Student: The target is DNA gyrase from Eubacteriales: MSIALRNRREAYDQIEPKRPNRKAMILDVLTSGDPGGMTADEIGEKLVSEGKIPTNSPNFTRPRLTEMKAEGKVMIVGRRPGKSGCNTAVWKVKR

The starting antibody Fv, numbered sequentially along each chain, is: VH: QVQLVQSGAEVKKPGSSVKVSCKASGGSFNRNTFSWVRQAPGQGLEWMGGIFPLSDYTNYAQKFQGRVTITADESTSTAYMELSSLRSEDTAVYYCARYFVSDTRPGYVTIVWGQGTLVTVSS VL: AIRMTQSPSSVSASVGDRVTITCRASQGIDRNLAWYQQKPGRAPKLLISTASNLQSGVPSRFSGGGSGRGFTLTISSLQLEDFATYYCQQYRGFSWTFGQGTKVEIK

Structure prediction before any mutation:
């Protein structure tokens, strides 16, 4: 995983978004995306498709979702199998 | 072994309300969604709404918005569906069901159903 | 809401026949598709989840396939106990939707 971690760090530096900007990007995707909620991977894929980030990195999306959950801005509304078949949280903006 | 046991059949007058219970045993009460589905005589299956107990998130089908309330009580391991302003077309069997994703078998999904509760609305 | 369209609405068949039921989703649901068998007066019985995963105790003559928007349930050799109504169901989102049902009747 060391090469992947290094590549994510380099992509992170190239994007130049600060942490508050990353949270706003994730919230925008959750607000404009699937009304039934989105997994972290789905959020990341949407951000890549919109050209907001260069690669879909769990390290970009998952920590921001955890932070925003603690801040009361997002909530987990269910679980569904991810691409690997593992149980994955489904996120929505908390009203 | 996951089981869902529902409250018994009810006969109701138009304009009243009904509250059906669904007691769960086995599995995680909080980490699995409860859904409510009804079936009118001779008709198909119609989703009414559901609740994810861990976050208390609820969502209702538009058709029932304003008339249905779904709740969950962890202390009794029971979910409830209340339907108000009953009409004759609300006569149906009401099912609770739960979606489970296995923590031990990747990709394995099952959906468990209660036995159903007949609600008859007549004058 | 994701619409599920089942076809045919009914099928007349004999014991031993191969029966195929089709279900189409109005948008992609990956493999989040279940098939049910229902007999009068009974709760739906789950046959298949994840489009193709046969549930415990379900005979191997039942099989499912598809991904995305198009799905099939196949009964390879129809038996007397298979005359029933069959429903597909999507569970991709929090809200569920069901196909309108396919009644399999004895010819």
């Amino acid at each position: 995983m060391s090469i992947a971690l290094r590549n994510r760090r380099e992509a992170y530096d190239q994007i130049e978004p600060k942490r508050p900007n990353r949270k706003a990007m994730i919230l925008d995707v959750l607000t404009s995306g699937d009304p039934g909620g989105m997994t972290a991977d789905e959020i990341g894929e949407k951000l890549v498709s919109e050209g907001k980030i260069p690669t879909n990195s769990p390290n970009f999306t998952r920590p921001r979702l955890t932070e925003m959950k603690a801040e009361g801005k997002v909530m987990i509304v269910g679980r569904r199998p991810g691409k690997s078949g593992c149980n994955t949280a489904v996120w929505k903006v908390k009203r | 072994q996951v089981q869902l046991v529902q409250s018994g059949a009810e006969v109701k007058k138009p304009g009243s309300s009904v509250k059906v219970s669904c007691k769960a045993s086995g599995g995680s009460f909080n980490r699995n969604t409860f859904s409510w589905v009804r079936q009118a005589p001779g008709q198909g299956l119609e989703w009414m709404g559901g609740i994810f107990p861990l976050s208390d998130y609820t969502n209702y089908a538009q058709k029932f918005q304003g008339r249905v309330t779904i709740t969950a009580d962890e202390s009794t391991s029971t979910a409830y569906m209340e339907l108000s302003s009953l009409r004759s077309e609300d006569t149906a069997v009401y099912y609770c069901a739960r979606y489970f994703v296995s923590d031990t078998r990747p990709g394995y999904v099952t959906i468990v159903w209660g036995q159903g509760t007949l609600v008859t609305v007549s004058s | 809401a994701i619409r599920m369209t089942q076809s045919p609405s009914s099928v007349s068949a004999s014991v031993g026949d191969r029966v195929t039921i089709t279900c189409r989703a109005s948008q992609g649901i990956d493999r989040n598709l279940a098939w049910y068998q229902q007999k009068p007066g009974r709760a739906p019985k789950l046959l298949i989840s994840t489009a193709s995963n046969l549930q415990s105790g379900v005979p191997s003559r039942f099989s499912g396939g598809g991904s995305g928007r198009g799905f099939t349930l196949t009964i390879s050799s129809l038996q007397l106990e298979d005359f029933a109504t069959y429903y597909c169901q999507q569970y991709r989102g929090f809200s569920w939707t069901f196909g309108q049902g396919t009644k399999v009747e004895i010819k």

Tutor: Every structure and effect discussed here is computed by a prediction model, and none comes from a binding measurement.

Student: What does heavy Y57M/V109Y do?

Tutor: The pair is predicted to be strongly deleterious. In the parent, the best design so far, heavy Tyr57 lies against target Met75, Val77 and Lys92 and hydrogen-bonds to that lysine, while heavy Val109 rests on target Pro81. The variant has no reliable pose, and neither substitution can be blamed alone.

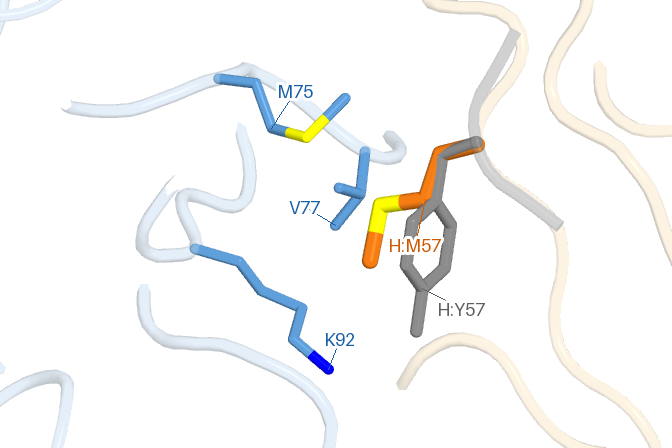
Heavy Y57M overlaid on the parent's pose near target Met75, Val77 and Lys92, with the old side chain gray, the new one orange and target residues blue. Here and below, any dashes link polar atoms that lie close in one sampled model; the discussion ignores those that don't recur across predictions.

Student: And heavy R31I/D103S?

Tutor: This step is predicted to be neutral, so the parent stays. Heavy Arg31 sits close to the like-charged target Arg79, and isoleucine replaces that with packing. Heavy Asp103 grazes target Asn87, whereas serine makes no lasting contact. The effects could be small or could cancel.

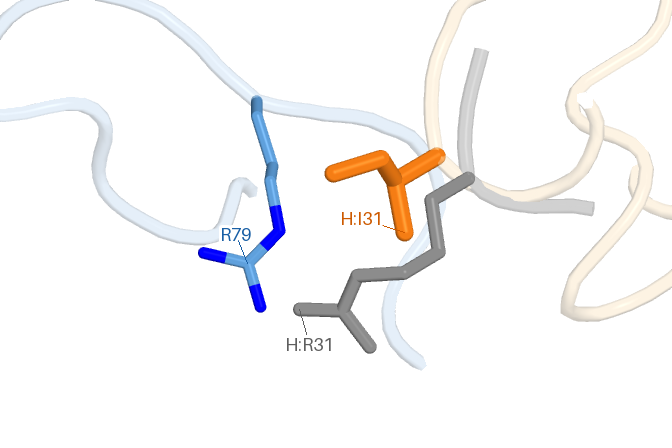
Heavy R31I beside target Arg79.

Student: What about heavy Y99D?

Tutor: It is computed to be highly unfavorable. Heavy Tyr99 only brushes target Arg79, Arg80 and Pro81, yet with aspartate the complex cannot be placed with confidence, despite the nearby positive charges. The ring may support the shape of CDR-H3.

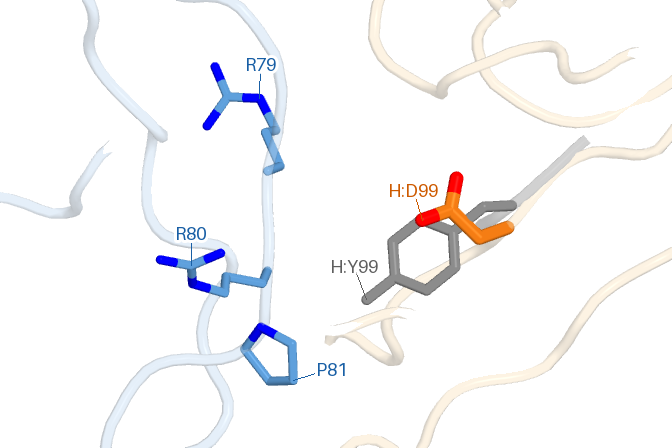
Heavy Y99D with target Arg79, Arg80 and Pro81.

Student: How does heavy F52L fare?

Tutor: The substitution is predicted to be deleterious. Heavy Phe52, in CDR-H2, covers the target strand at Ile76, Val77 and Gly78, and leucine yields no dependable pose. A flat ring probably suits the surface left open by a glycine better than a branched chain does.

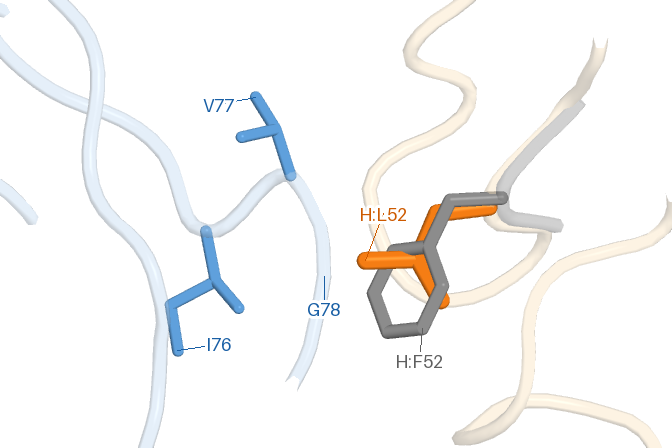
Heavy F52L with target Ile76, Val77 and Gly78.

Student: What happens with heavy S55F/P106Y?

Tutor: Together they are computed to be very unfavorable. Heavy Ser55 hydrogen-bonds to the backbone of target Ile76, and heavy Pro106 sits against target Gly85. With two large rings in their place, the binding mode becomes uncertain, and either could be responsible.

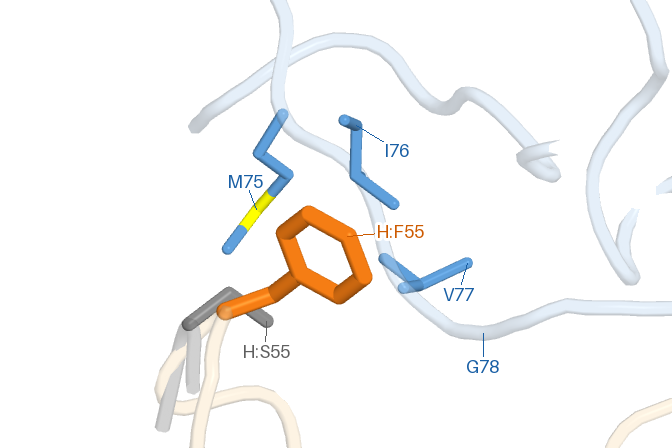
Heavy S55F overlaid on the parent's pose near target Met75, Ile76, Val77 and Gly78.

Student: And heavy R31E?

Tutor: This is predicted to be beneficial, and it becomes the parent. Heavy Glu31, in CDR-H1, forms a salt bridge with target Arg79, which likely helps by turning repulsion into attraction. Heavy Tyr99 also comes to pack against target Arg80.

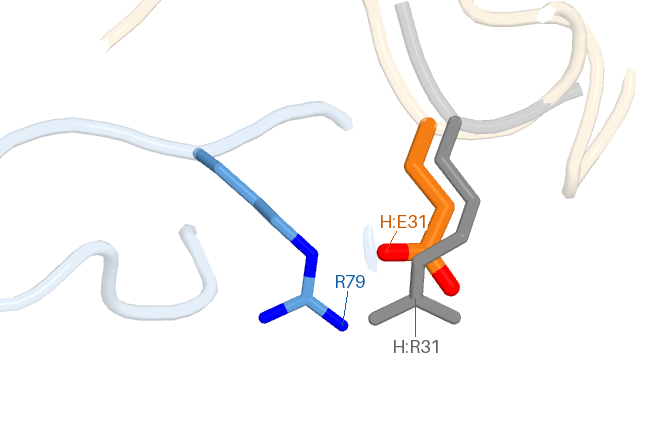
Heavy R31E beside target Arg79.

Student: What comes of heavy E31Y/F52K?

Tutor: The combination is predicted to be severely deleterious, with no trustworthy pose. It removes both the carboxylate that pairs with target Arg79 and the ring over target Ile76 to Gly78. Lysine also brings positive charge toward that arginine, but the contributions cannot be separated.

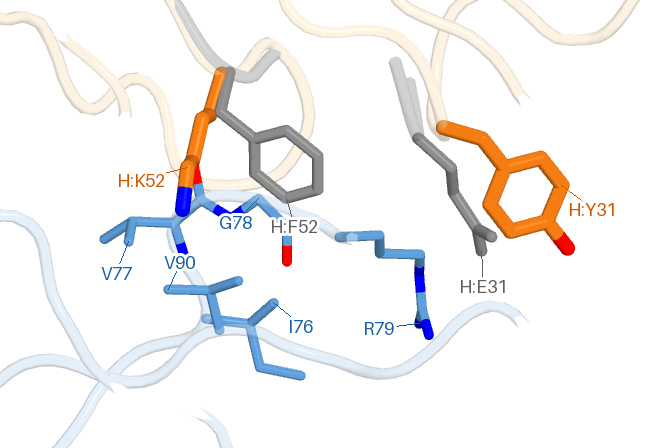
Heavy E31Y/F52K overlaid on the parent's pose near target Ile76, Val77, Gly78, Arg79 and Val90.

Student: What about heavy S55F alone?

Tutor: It is computed to be strongly unfavorable by itself, and the pose is again unresolved. Phenylalanine has no hydroxyl to offer the backbone of target Ile76, and its bulk may not fit so close to the strand.

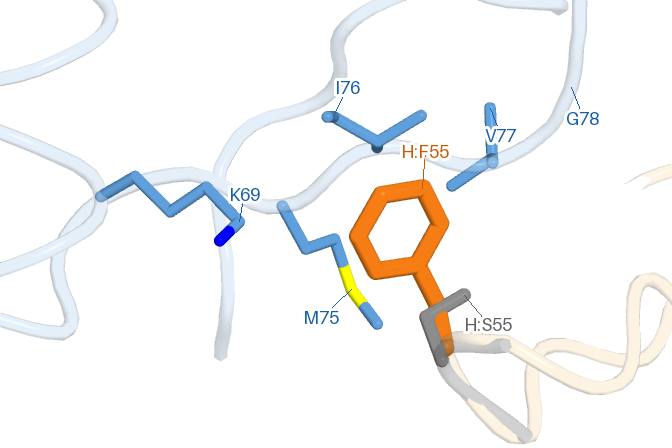
Heavy S55F overlaid on the parent's pose near target Lys69, Met75, Ile76, Val77 and Gly78.

Student: And heavy Y57L/P106M?

Tutor: A large deleterious effect is predicted. In this parent, heavy Tyr57 packs against target Met75, Val77 and Lys92, while heavy Pro106 just skims target Ser84 and Gly85. No credible pose emerges, which could reflect the lost ring, a loop loosened without its proline, or both.

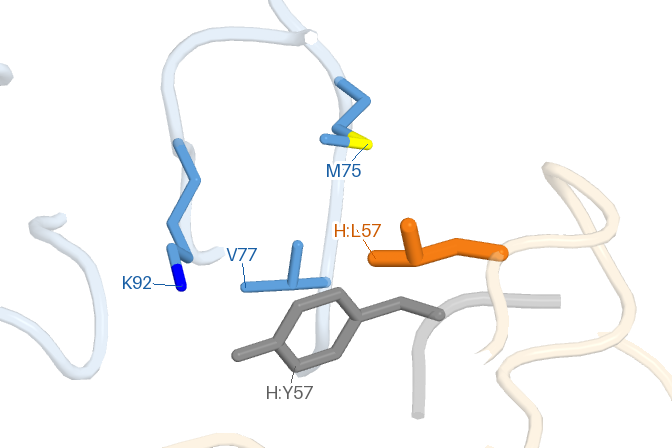
Heavy Y57L with target Met75, Val77 and Lys92.

Student: How does heavy Y57F compare with the parent?

Tutor: It is computed to be unfavorable. Phenylalanine keeps the packing on target Val77 and Lys92 but loses Met75, and light Arg92 loses a salt bridge this parent makes with target Asp34. The ring seems enough to hold a pose, with the hydroxyl adding something, although this parent shows no hydrogen bond from it.

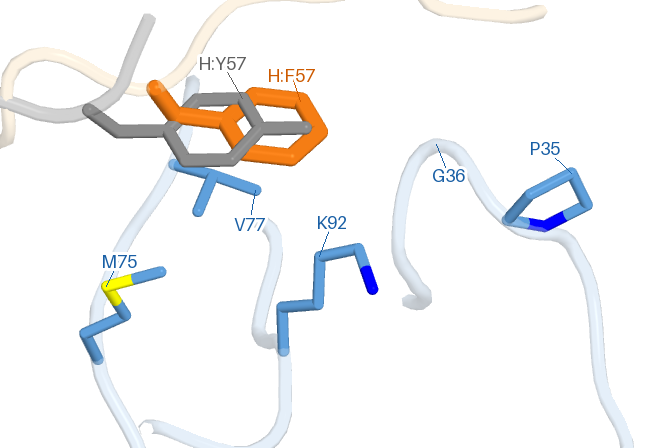
Heavy Y57F with target Pro35, Gly36, Met75, Val77 and Lys92.

Student: What does heavy S55W do?

Tutor: Tryptophan is predicted to be highly deleterious and leaves the pose undetermined. Like phenylalanine, it replaces the small hydroxyl that bonds to the backbone of target Ile76 with a bulky ring, suggesting that this site needs a compact polar group.

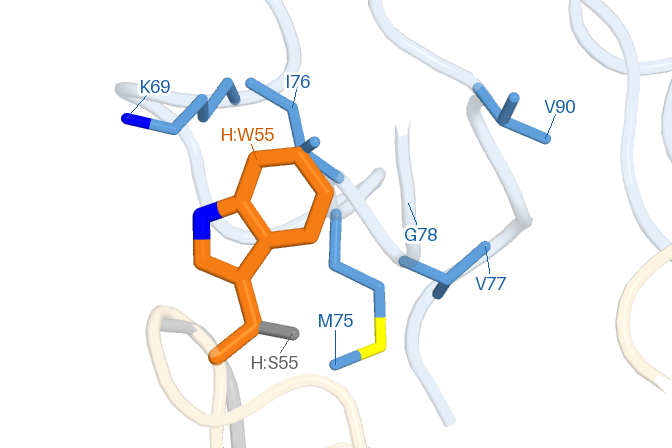
Heavy S55W overlaid on the parent's pose near target Lys69, Met75, Ile76, Val77, Gly78 and Val90.

Student: And heavy Y99F/R105Q?

Tutor: The pair is computed to be favorable, and both are carried forward. Heavy residue 99 goes from packing on target Arg80 to lightly touching Arg79 and Pro81, and heavy residue 105 has no stable target contact before or after. Heavy Val101 gains packing on target Arg79, while light Arg92 loses its bridge to target Asp34. Keeping a ring while shedding positive charge may suit this arginine-rich surface, but neither substitution earns separate credit.

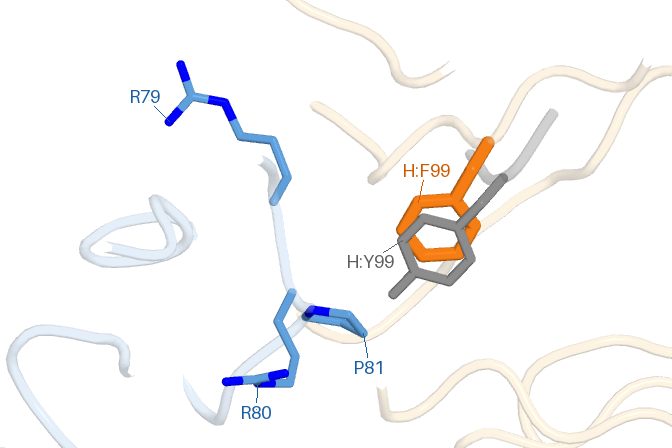
Heavy Y99F with target Arg79, Arg80 and Pro81.

Student: What about heavy V101R?

Tutor: That step is predicted to be strongly deleterious. Heavy Val101 nestles against target Arg79 and Pro81, and with arginine there is no convincing pose. A long, positive side chain is probably both crowded and repelled there.

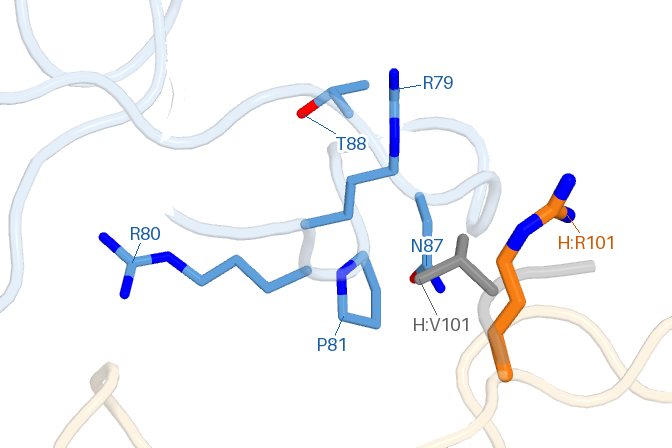
Heavy V101R with target Arg79, Arg80, Pro81, Asn87 and Thr88.

Student: How does heavy E31Q turn out?

Tutor: It is computed to be unfavorable. The salt bridge to target Arg79 dwindles to a glancing contact, and heavy Val101 stops packing on that arginine, although light Arg92 regains its bridge to target Asp34. Since glutamine is about the size of glutamate, the charge appears to be what counts.

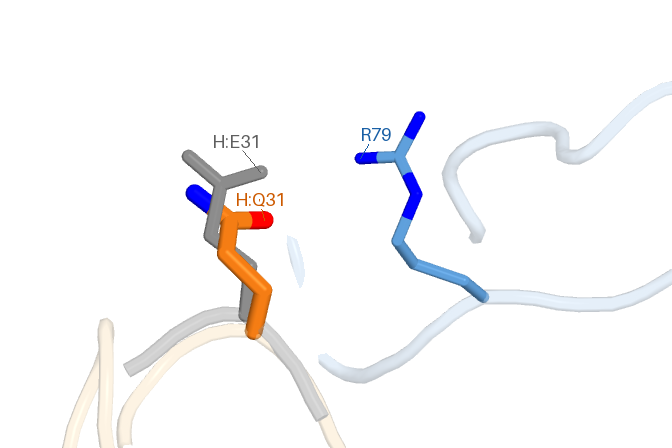
Heavy E31Q beside target Arg79.

Student: And heavy Y57L alone?

Tutor: The prediction is again strongly deleterious. Here heavy Tyr57 packs on target Val77 and Lys92 and hydrogen-bonds to the lysine, whereas leucine gives no settled pose. Phenylalanine retained one in an earlier parent, so the ring seems to matter beyond simple hydrophobicity.

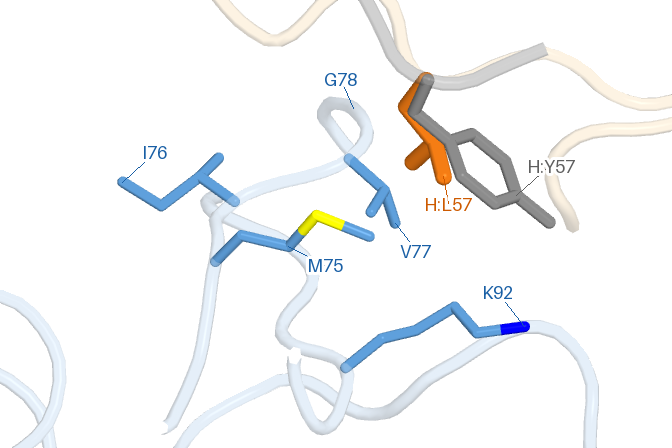
Heavy Y57L overlaid on the parent's pose near target Met75, Ile76, Val77, Gly78 and Lys92.

Student: What does heavy Y108G do?

Tutor: It is predicted to be beneficial and is kept. Heavy Tyr108 has no persistent target contact, and glycine only grazes target Gly85, but the neighbors shift. Heavy Ser102 gains a backbone-to-backbone hydrogen bond with target Asn87, and heavy Pro106 moves from target Gly85 to Cys86. Heavy Phe52 gains packing on target Arg79 as heavy Val101 loses it. Glycine may free CDR-H3 to settle along the target strand.

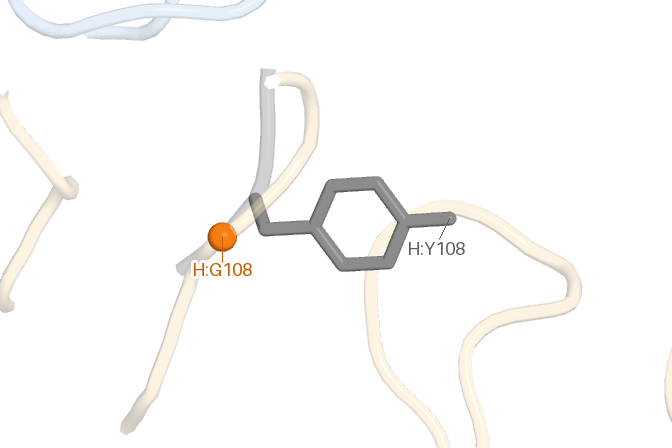
Heavy Y108G, with no target residue close enough to be drawn.

Student: Which design is best overall?

Tutor: The one with heavy R31E/Y99F/R105Q/Y108G. It is predicted to be far better than the start, though its modelled interface is only moderately confident. Its sequence is: VH: QVQLVQSGAEVKKPGSSVKVSCKASGGSFNENTFSWVRQAPGQGLEWMGGIFPLSDYTNYAQKFQGRVTITADESTSTAYMELSSLRSEDTAVYYCARFFVSDTQPGGVTIVWGQGTLVTVSS VL: AIRMTQSPSSVSASVGDRVTITCRASQGIDRNLAWYQQKPGRAPKLLISTASNLQSGVPSRFSGGGSGRGFTLTISSLQLEDFATYYCQQYRGFSWTFGQGTKVEIK

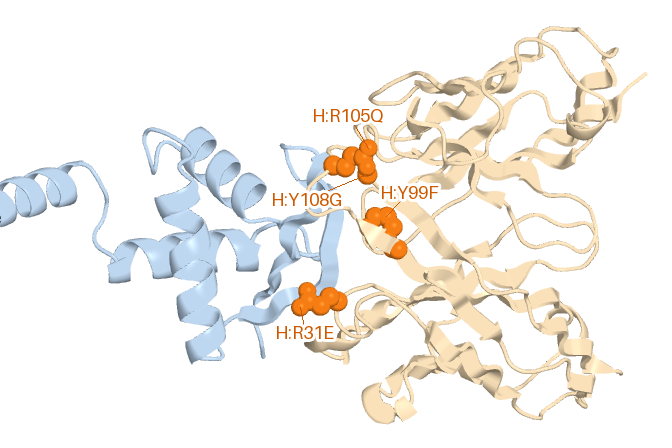
The final complex, with the target pale blue, the binder pale orange and side chains that differ from the start as orange spheres.

Student: So what does this target want from a binder?

Tutor: The predictions favor a negative charge at heavy 31, facing target Arg79. In CDR-H2 they favor phenylalanine at heavy 52 over target Ile76 to Arg79, serine at heavy 55 for the Ile76 backbone, and tyrosine at heavy 57 against Val77 and Lys92.

In CDR-H3 they favor a ring at heavy 99, a compact valine at heavy 101 near target Pro81, and glycine at heavy 108, with the backbones of heavy Ser102 and Gly107 bonding to target Asn87 and Gly85. Light Arg92 also pairs with target Glu42 in the final model, but it is never varied.

They disfavor arginine at heavy 31 or 101, aspartate at heavy 99, bulky rings at heavy 55, and leucine in place of the aromatics at heavy 52 and 57.